Biochemist: The target is a DUF721 domain-containing protein from a Bacteroidota bacterium.

Target sequence: MKKGNQKTLGDAIEEYLKAFRLDGKLAETRAISSWEKLMGPAISKHTKSIYIKNKTLYISFDSAVLRKELSFAKDKIKSMLNKEAGIEVITEVFLS

Starting nanobody, numbered sequentially: DVQLQESGGGSVQAGGSLTLSCTASGLVSRITIMGWYRQAPGKERELIATILSDGEIYYKDSVQGRFIITRDNTGDNTKSTVTLQMNRLKPEDTAVYYCNTLILSTLVETWGQGTRVTVSS

The predicted pose of the binder on its target:
């Protein structure tokens, strides 16, 4: 293989897989897919919807008390989900 | 801190009923979710029912219509009790049942010691 301006097939595959992992949409999916694992099944079963739009995490619950109590944990939710995503996909959290 | 005291387990024939009770003490005014999990031999622990401080309820499909969860929100705020009435019990309901409480503002979870329920055919 020529030196200097050539990547091996292994290098190209690794670069592709790294870019794939850091893809913003796929990172958002990883974060959202982690919700039940991170928060547990009780919170997950009371979560009506969860999605990310323009780096804002939108979560709705079937309970006003659940929404109110989790409003005190917004920073922790953001931190845990961004960690699962591998990049910052969330800068704000909106609970409804 | 929250402390949990469970009671009500035991053995029963298929078709019978049992009532489990779990009393929380300590920081009970902060408990948002109380619930019941169970773990059958060789299986993973599973959530079967929850009740929120505002009365919202979840049941796992396999127990819907047979199990009834209730929560006592009265008294002097030093204790909170969750009850699981289990009706038309089946051998597949045999498991260790665990009470669980969750304080959401701090994400603190507390587990009971477990109560064995055996349903014989």
């Amino acid at each position: 293989m020529k030196k200097g301006n050539q990547k091996t097939l292994g290098d190209a595959i690794e670069e592709y897989l790294k870019a794939f992992r850091l893809d913003g949409k796929l990172a958002e999916t990883r974060a959202i897919s982690s919700w039940e694992k991170l928060m547990g099944p009780a919170i997950s079963k009371h979560t009506k919807s969860i999605y990310i739009k323009n780096k804002t995490l939108y979560i709705s619950f079937d309970s006003a008390v659940l929404r109110k109590e989790l409003s005190f944990a917004k920073d922790k939710i953001k931190s845990m989900l961004n960690k699962e995503a591998g990049i910052e996909v969330i800068t704000e959290v909106f609970l409804s | 801190d929250v402390q949990l005291q469970e009671s009500g387990g035991g053995s029963v024939q298929a078709g019978g009923s049992l009532t489990l009770s779990c009393t929380a003490s300590g920081l009970v005014s902060r408990i948002t979710i109380m619930g019941w999990y169970r773990q059958a031999p060789g299986k993973e622990r599973e959530l079967i029912a929850t009740i929120l401080s505002d009365g919202e309820i979840y049941y796992k499909d396999s127990v819907q219509g047979r199990f009834i969860i209730t929560r006592d929100n009265t008294g002097d705020n030093t204790k909170s009790t969750v009850t699981l009435q289990m009706n038309r019990l089946k051998p597949e309901d045999t498991a260790v049942y665990y009470c669980n409480t969750l304080i959401l503002s701090t994400l603190v979870e507390t587990w009971g010691q477990g109560t064995r329920v055996t349903v014989s055919s």

Structural biologist: Every structure and binding effect here is computed, not measured.

Biochemist: What does L52H+L104I do to the nanobody?

Structural biologist: Predicted affinity falls. In CDR2, H52 hydrogen-bonds to target H46 but gives up leucine's contact with target L66, and binder T50 and D54 lose their hydrogen bonds. In CDR3, I104 keeps the same target neighbours. Either substitution could be responsible, and the starting design stays the incumbent.

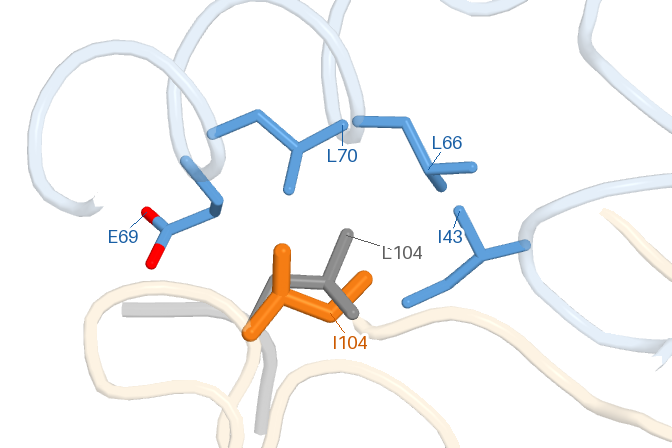
L104I beside target I43, L66, E69 and L70, with the old side chain gray, the new orange and the target blue. Here and below, any dashes link polar atoms that lie close in one sampled model; a bond that most other predictions lack is treated as absent in the text.

Biochemist: And Y58K+L102I+L107I?

Structural biologist: It comes out ahead in the prediction and becomes the incumbent. In CDR2, Y58 lay against target K45; lysine keeps that, reaches H46 and forms a salt bridge with D62. In CDR3, I107 extends from target K76 to M39, L70 and A73, while I102 trades target I43 for a graze of A42. Charge pairing and wider hydrophobic contact may both contribute.

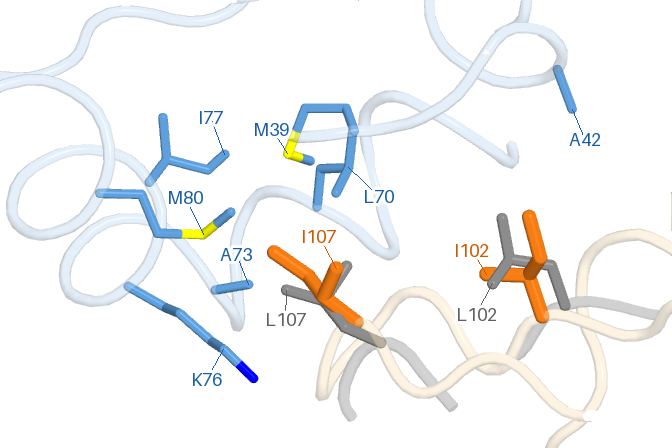
L107I and L102I near target M39, A42, L70, A73 and K76.

Biochemist: What about S53R+K58Y+S105G?

Structural biologist: That is expected to hurt. R53, in CDR2, gains a salt bridge with target E69, but Y58 forfeits the one with D62, and glycine loosens the CDR3 contact that S105 made with target F72. The new charge pair apparently cannot cover the losses.

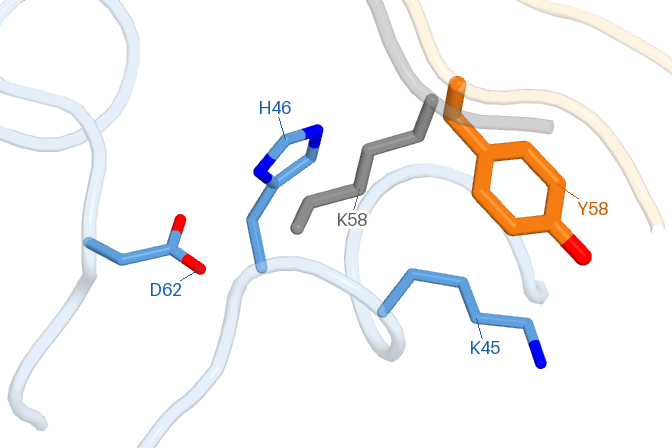
K58Y with target K45, H46 and D62.

Biochemist: How does K58Q+T106G+I107Y fare?

Structural biologist: Predicted affinity falls sharply. Q58 reaches target D62 with only a neutral hydrogen bond. G106 loses threonine's backbone hydrogen bond to target K76. Y107 bonds to the backbone of target M39 but abandons isoleucine's hydrophobic contacts, suggesting that this patch prefers an aliphatic side chain.

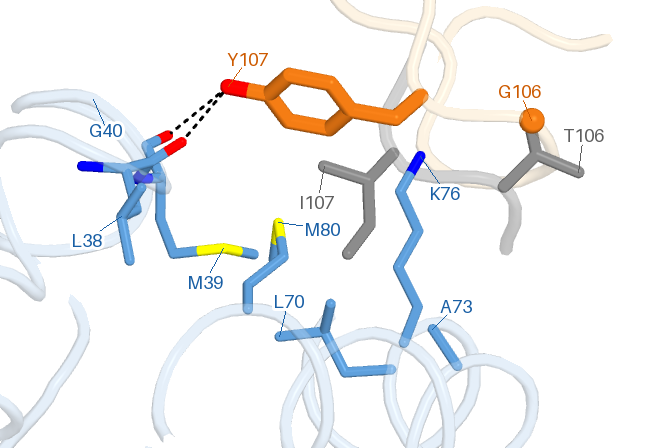
I107Y and T106G near target M39, L70, A73 and K76.

Biochemist: And E56N+K58L+L104W?

Structural biologist: It is predicted to be very damaging. N56 removes a negative charge near target D62 and bonds to its backbone, but L58 cannot form the salt bridge. W104 meets the same target residues as leucine, so its bulk wins no new partners and may crowd the site.

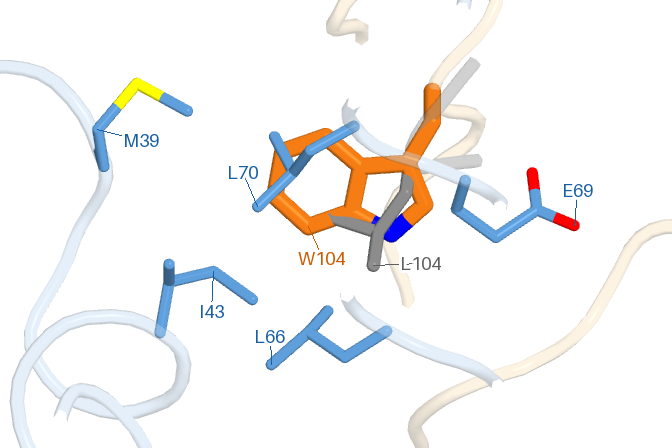
L104W among target M39, I43, L66, E69 and L70.

Biochemist: What happens with T32V+L104R+S105G?

Structural biologist: It lands far behind in the prediction. V32, in CDR1, keeps threonine's contact with target E69. R104 pairs with E69 but leaves target I43, L66 and L70, and G105 loses target F72. A salt bridge seems a poor exchange for that hydrophobic cover.

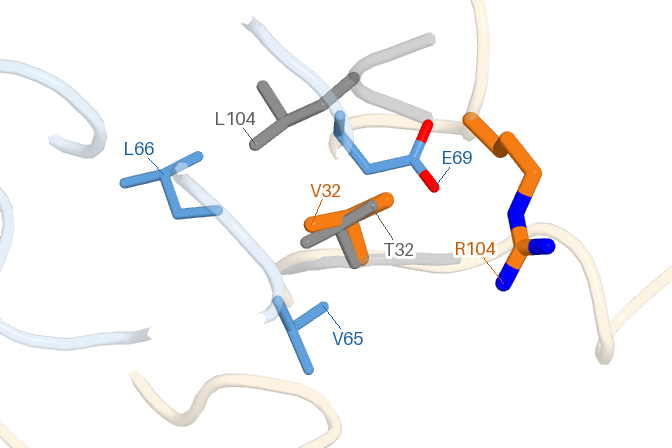
L104R and T32V near target V65, L66 and E69, with the old binder laid onto the new pose.

Biochemist: Next, L52F+T106S?

Structural biologist: The pair is expected to hurt badly. S106 preserves the backbone bond to target K76. F52 stays on target H46 and shifts from V65 to L66, while binder K58 loses its salt bridge. Perhaps the larger ring displaces CDR2.

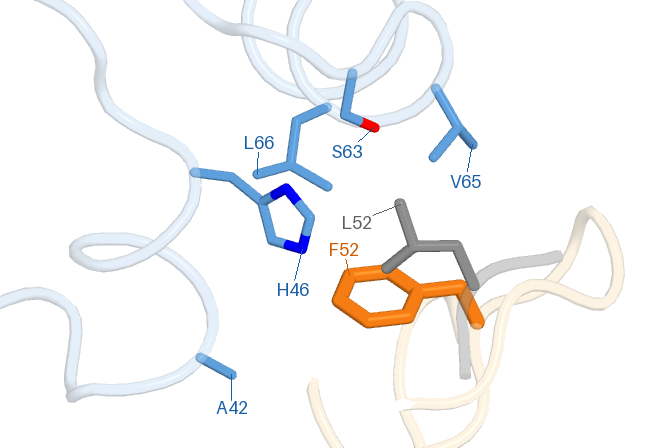
L52F beside target H46, V65 and L66.

Biochemist: And S29F+E56D+I107L?

Structural biologist: This is predicted to be tolerated, with no clear gain, so the incumbent stays. Binder position 29, in CDR1, has no stable target contact either way. D56 leaves target H46 but remains near D62, and L107 keeps only target M39 and K76. Restored hydrogen bonds from binder T50 and D54 may compensate.

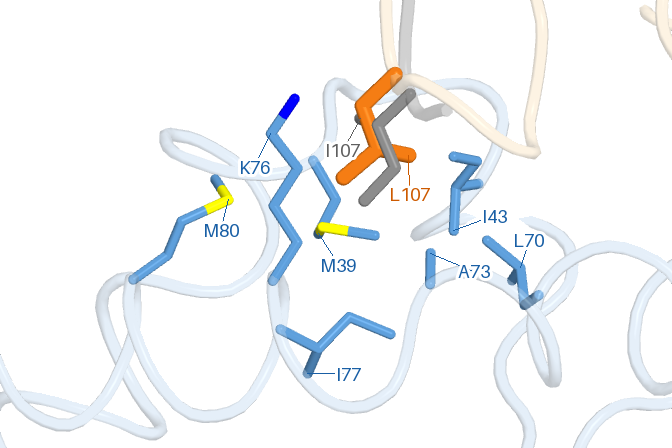
I107L near target M39, L70, A73 and K76.

Biochemist: What of T50E+S105D+I107K?

Structural biologist: It is predicted to be severely harmful, and the binder cannot be placed reliably. Previously T50, in CDR2, brushed target A42 and H46, S105 met F72, and I107 covered the patch around M39. Charges may suit these largely nonpolar surroundings poorly.

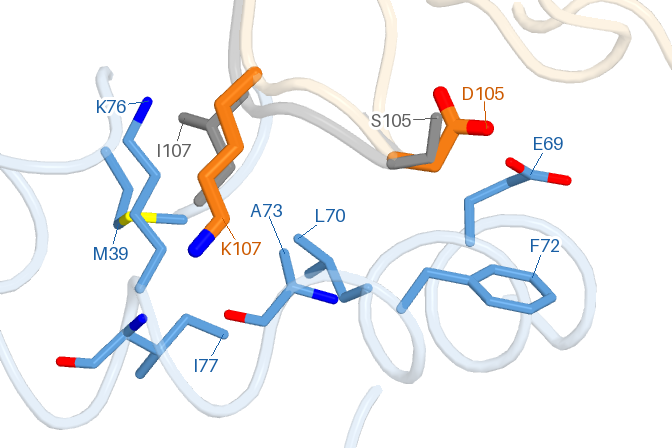
I107K and S105D near target M39, L70, F72 and K76, with the variant laid onto the incumbent's pose.

Biochemist: How about M34S+E109Q?

Structural biologist: Predicted affinity rises, and both are carried forward. Position 34, in CDR1, has no lasting target contact before or after, and Q109, in CDR3, merely comes to brush target M39. Binder I33 gains target I43 and L66, so the effect may be indirect; the substituted residues' own contacts explain little.

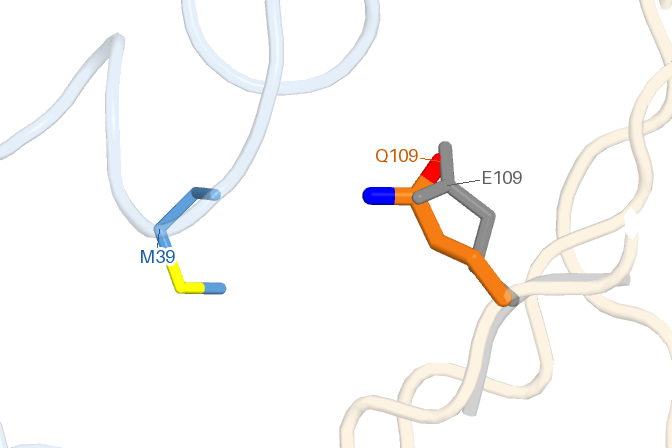
E109Q beside target M39.

Biochemist: And T32S+D54G?

Structural biologist: It falls behind the new incumbent in the prediction. T32 rested against target E69 and D54 against V65; the smaller replacements only skim them. Binder I33 and L52 also lose contacts, so trimming these side chains probably loosens the fit.

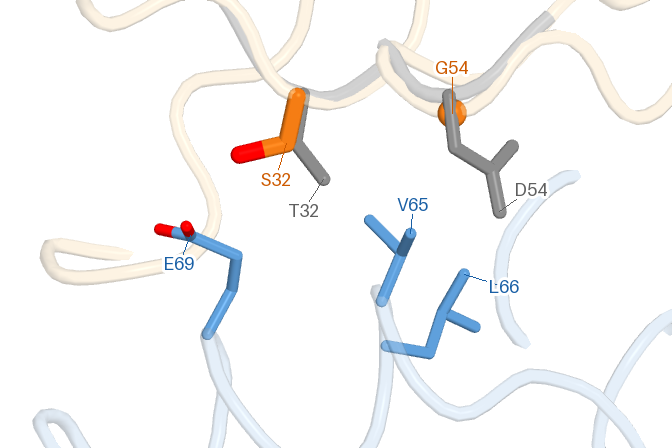
T32S and D54G near target V65, L66 and E69.

Biochemist: What does S29F+T32H do?

Structural biologist: It is predicted to be helpful and takes over as the incumbent. F29 stays clear of the target, and H32 gives up threonine's contact with target E69, which binder I31 picks up. Binder T50 and E56 gain contacts while I33 and L52 lose some. CDR1 may settle differently, but this mixed exchange does not clearly explain the gain.

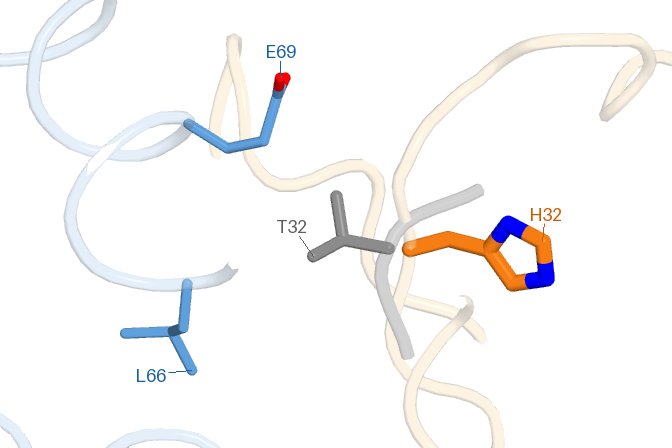
T32H near target L66 and E69.

Biochemist: Then I33V+L104I?

Structural biologist: Predicted affinity drops steeply. V33 still meets target A42, but I104 exchanges target I43 for L70, and binder I107 loses L70 and its backbone bond to K76. Even conservative substitutions seem able to upset the fit. Both variants carrying I104 trail in the prediction, though neither isolates it.

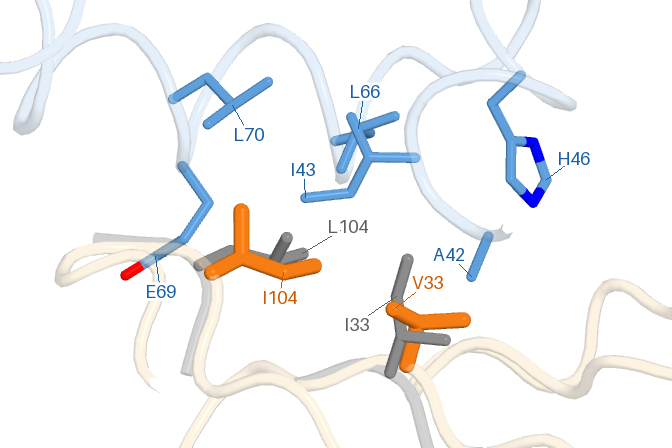
L104I and I33V near target A42, I43, L66, E69 and L70.

Biochemist: And I33Y+D54Y?

Structural biologist: That is expected to hurt greatly, and no dependable binding arrangement emerges. I33 and D54 sat against the small target residues A42 and V65, where there may be too little room for aromatic rings.

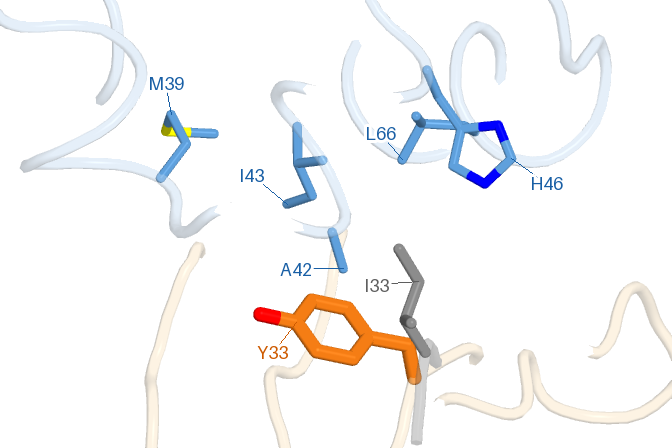
I33Y near target M39, A42, I43, H46 and L66.

Biochemist: What about K58Y+Q109L?

Structural biologist: It comes out far behind in the prediction, with the binder's position uncertain. Q109 had no stable target contact in the incumbent, whereas K58 paired with target D62. Losing that charge is a plausible cause, though L109 may contribute.

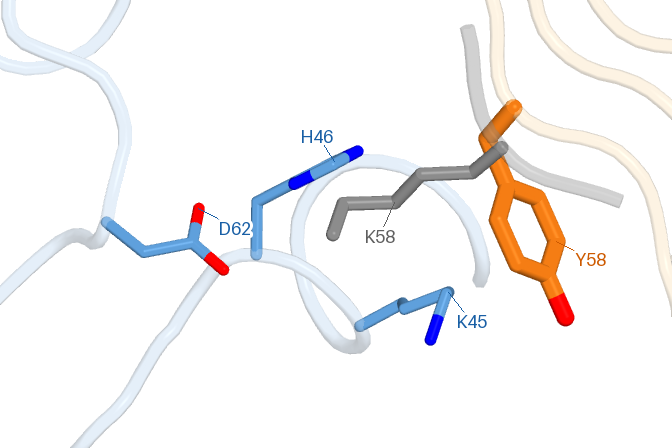
K58Y beside target K45, H46 and D62.

Biochemist: How does I102N+I107L do?

Structural biologist: It is predicted to be highly damaging. I102 lay against target I43, which polar N102 only grazes. L107 retains most contacts but loses target I77 and the backbone bond to K76. Since L107 appeared in a tolerated variant earlier, asparagine is the likelier cause.

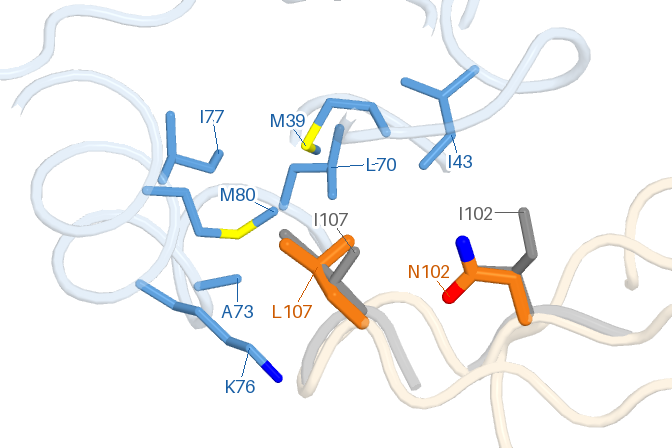
I107L and I102N near target M39, I43, L70, K76 and I77.

Biochemist: And I33D+S105N?

Structural biologist: Predicted affinity falls a long way, and the complex has no trustworthy geometry. Aspartate puts a charge where isoleucine met target A42, probably costly on a nonpolar surface. Asparagine also enlarges the side chain that met target F72.

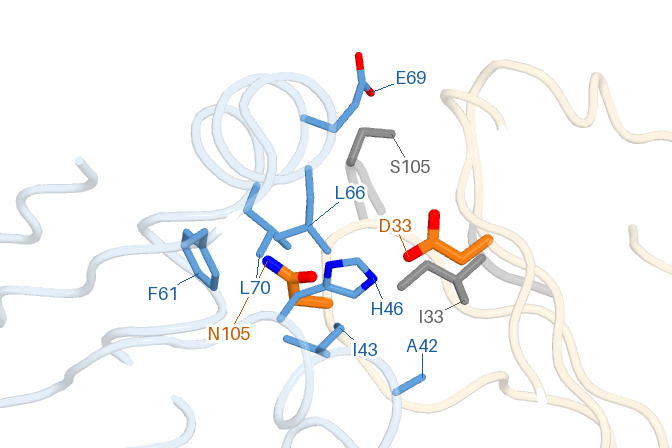
S105N and I33D near target A42, I43, L66 and E69, with the variant laid onto the incumbent's pose.

Biochemist: What happens with K58Y+I102L?

Structural biologist: Restoring these starting residues is predicted to be very harmful. L102 still touches target I43, but Y58 keeps only K45, losing H46 and the D62 salt bridge. Binder L47 and T50 also slip off target A42. The pattern again suggests that lysine matters, without isolating it.

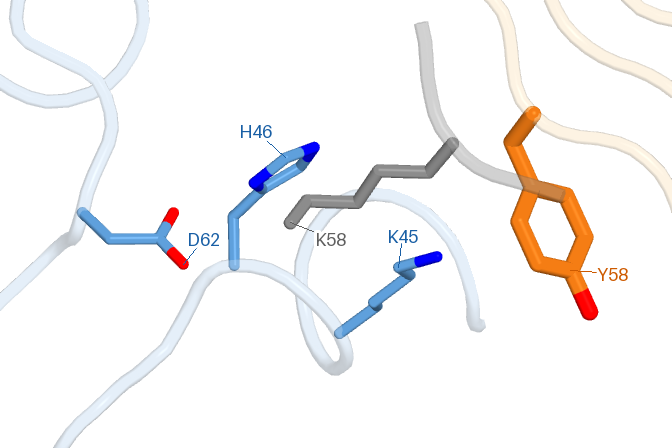
K58Y with target K45, H46 and D62.

Biochemist: Which design is best overall?

Structural biologist: The incumbent carrying S29F+T32H+M34S+Y58K+L102I+L107I+E109Q. It comes out far ahead of the start in the prediction, with a confidently modelled interface.

Final sequence: DVQLQESGGGSVQAGGSLTLSCTASGLVFRIHISGWYRQAPGKERELIATILSDGEIKYKDSVQGRFIITRDNTGDNTKSTVTLQMNRLKPEDTAVYYCNTIILSTIVQTWGQGTRVTVSS

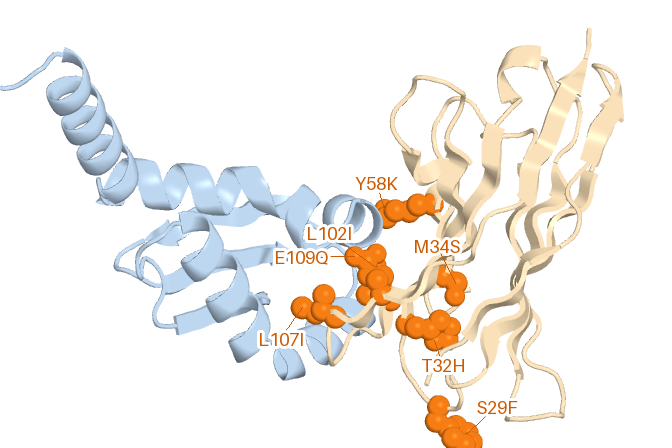
The whole final complex, target pale blue and binder pale orange, with side chains that differ from the start as orange spheres.

Biochemist: So what does this target want from a binder?

Structural biologist: The predictions favor aliphatic CDR3 side chains against its helices: I102 on target I43, L104 on I43, L66 and E69, and I107 across M39, L70, A73, K76 and I77. Between them, a small S105 meets target F72, and backbone hydrogen bonds link binder 106 and 107 to target K76.

In CDR2, they favor lysine at 58, opposite target D62; every variant replacing it falls behind in the prediction, always alongside other substitutions. Binder L52 and D54 cover target V65, while I33, T50 and the framework residues Y37 and L47 surround target P41 and A42. Binder I31 meets target E69.

They disfavor aromatic bulk at binder 33, 52, 104 and 107, charged or polar replacements for the hydrophobic contacts, and glycine at 54, 105 or 106. Because the substitutions come in combinations, these position-by-position preferences remain inferences.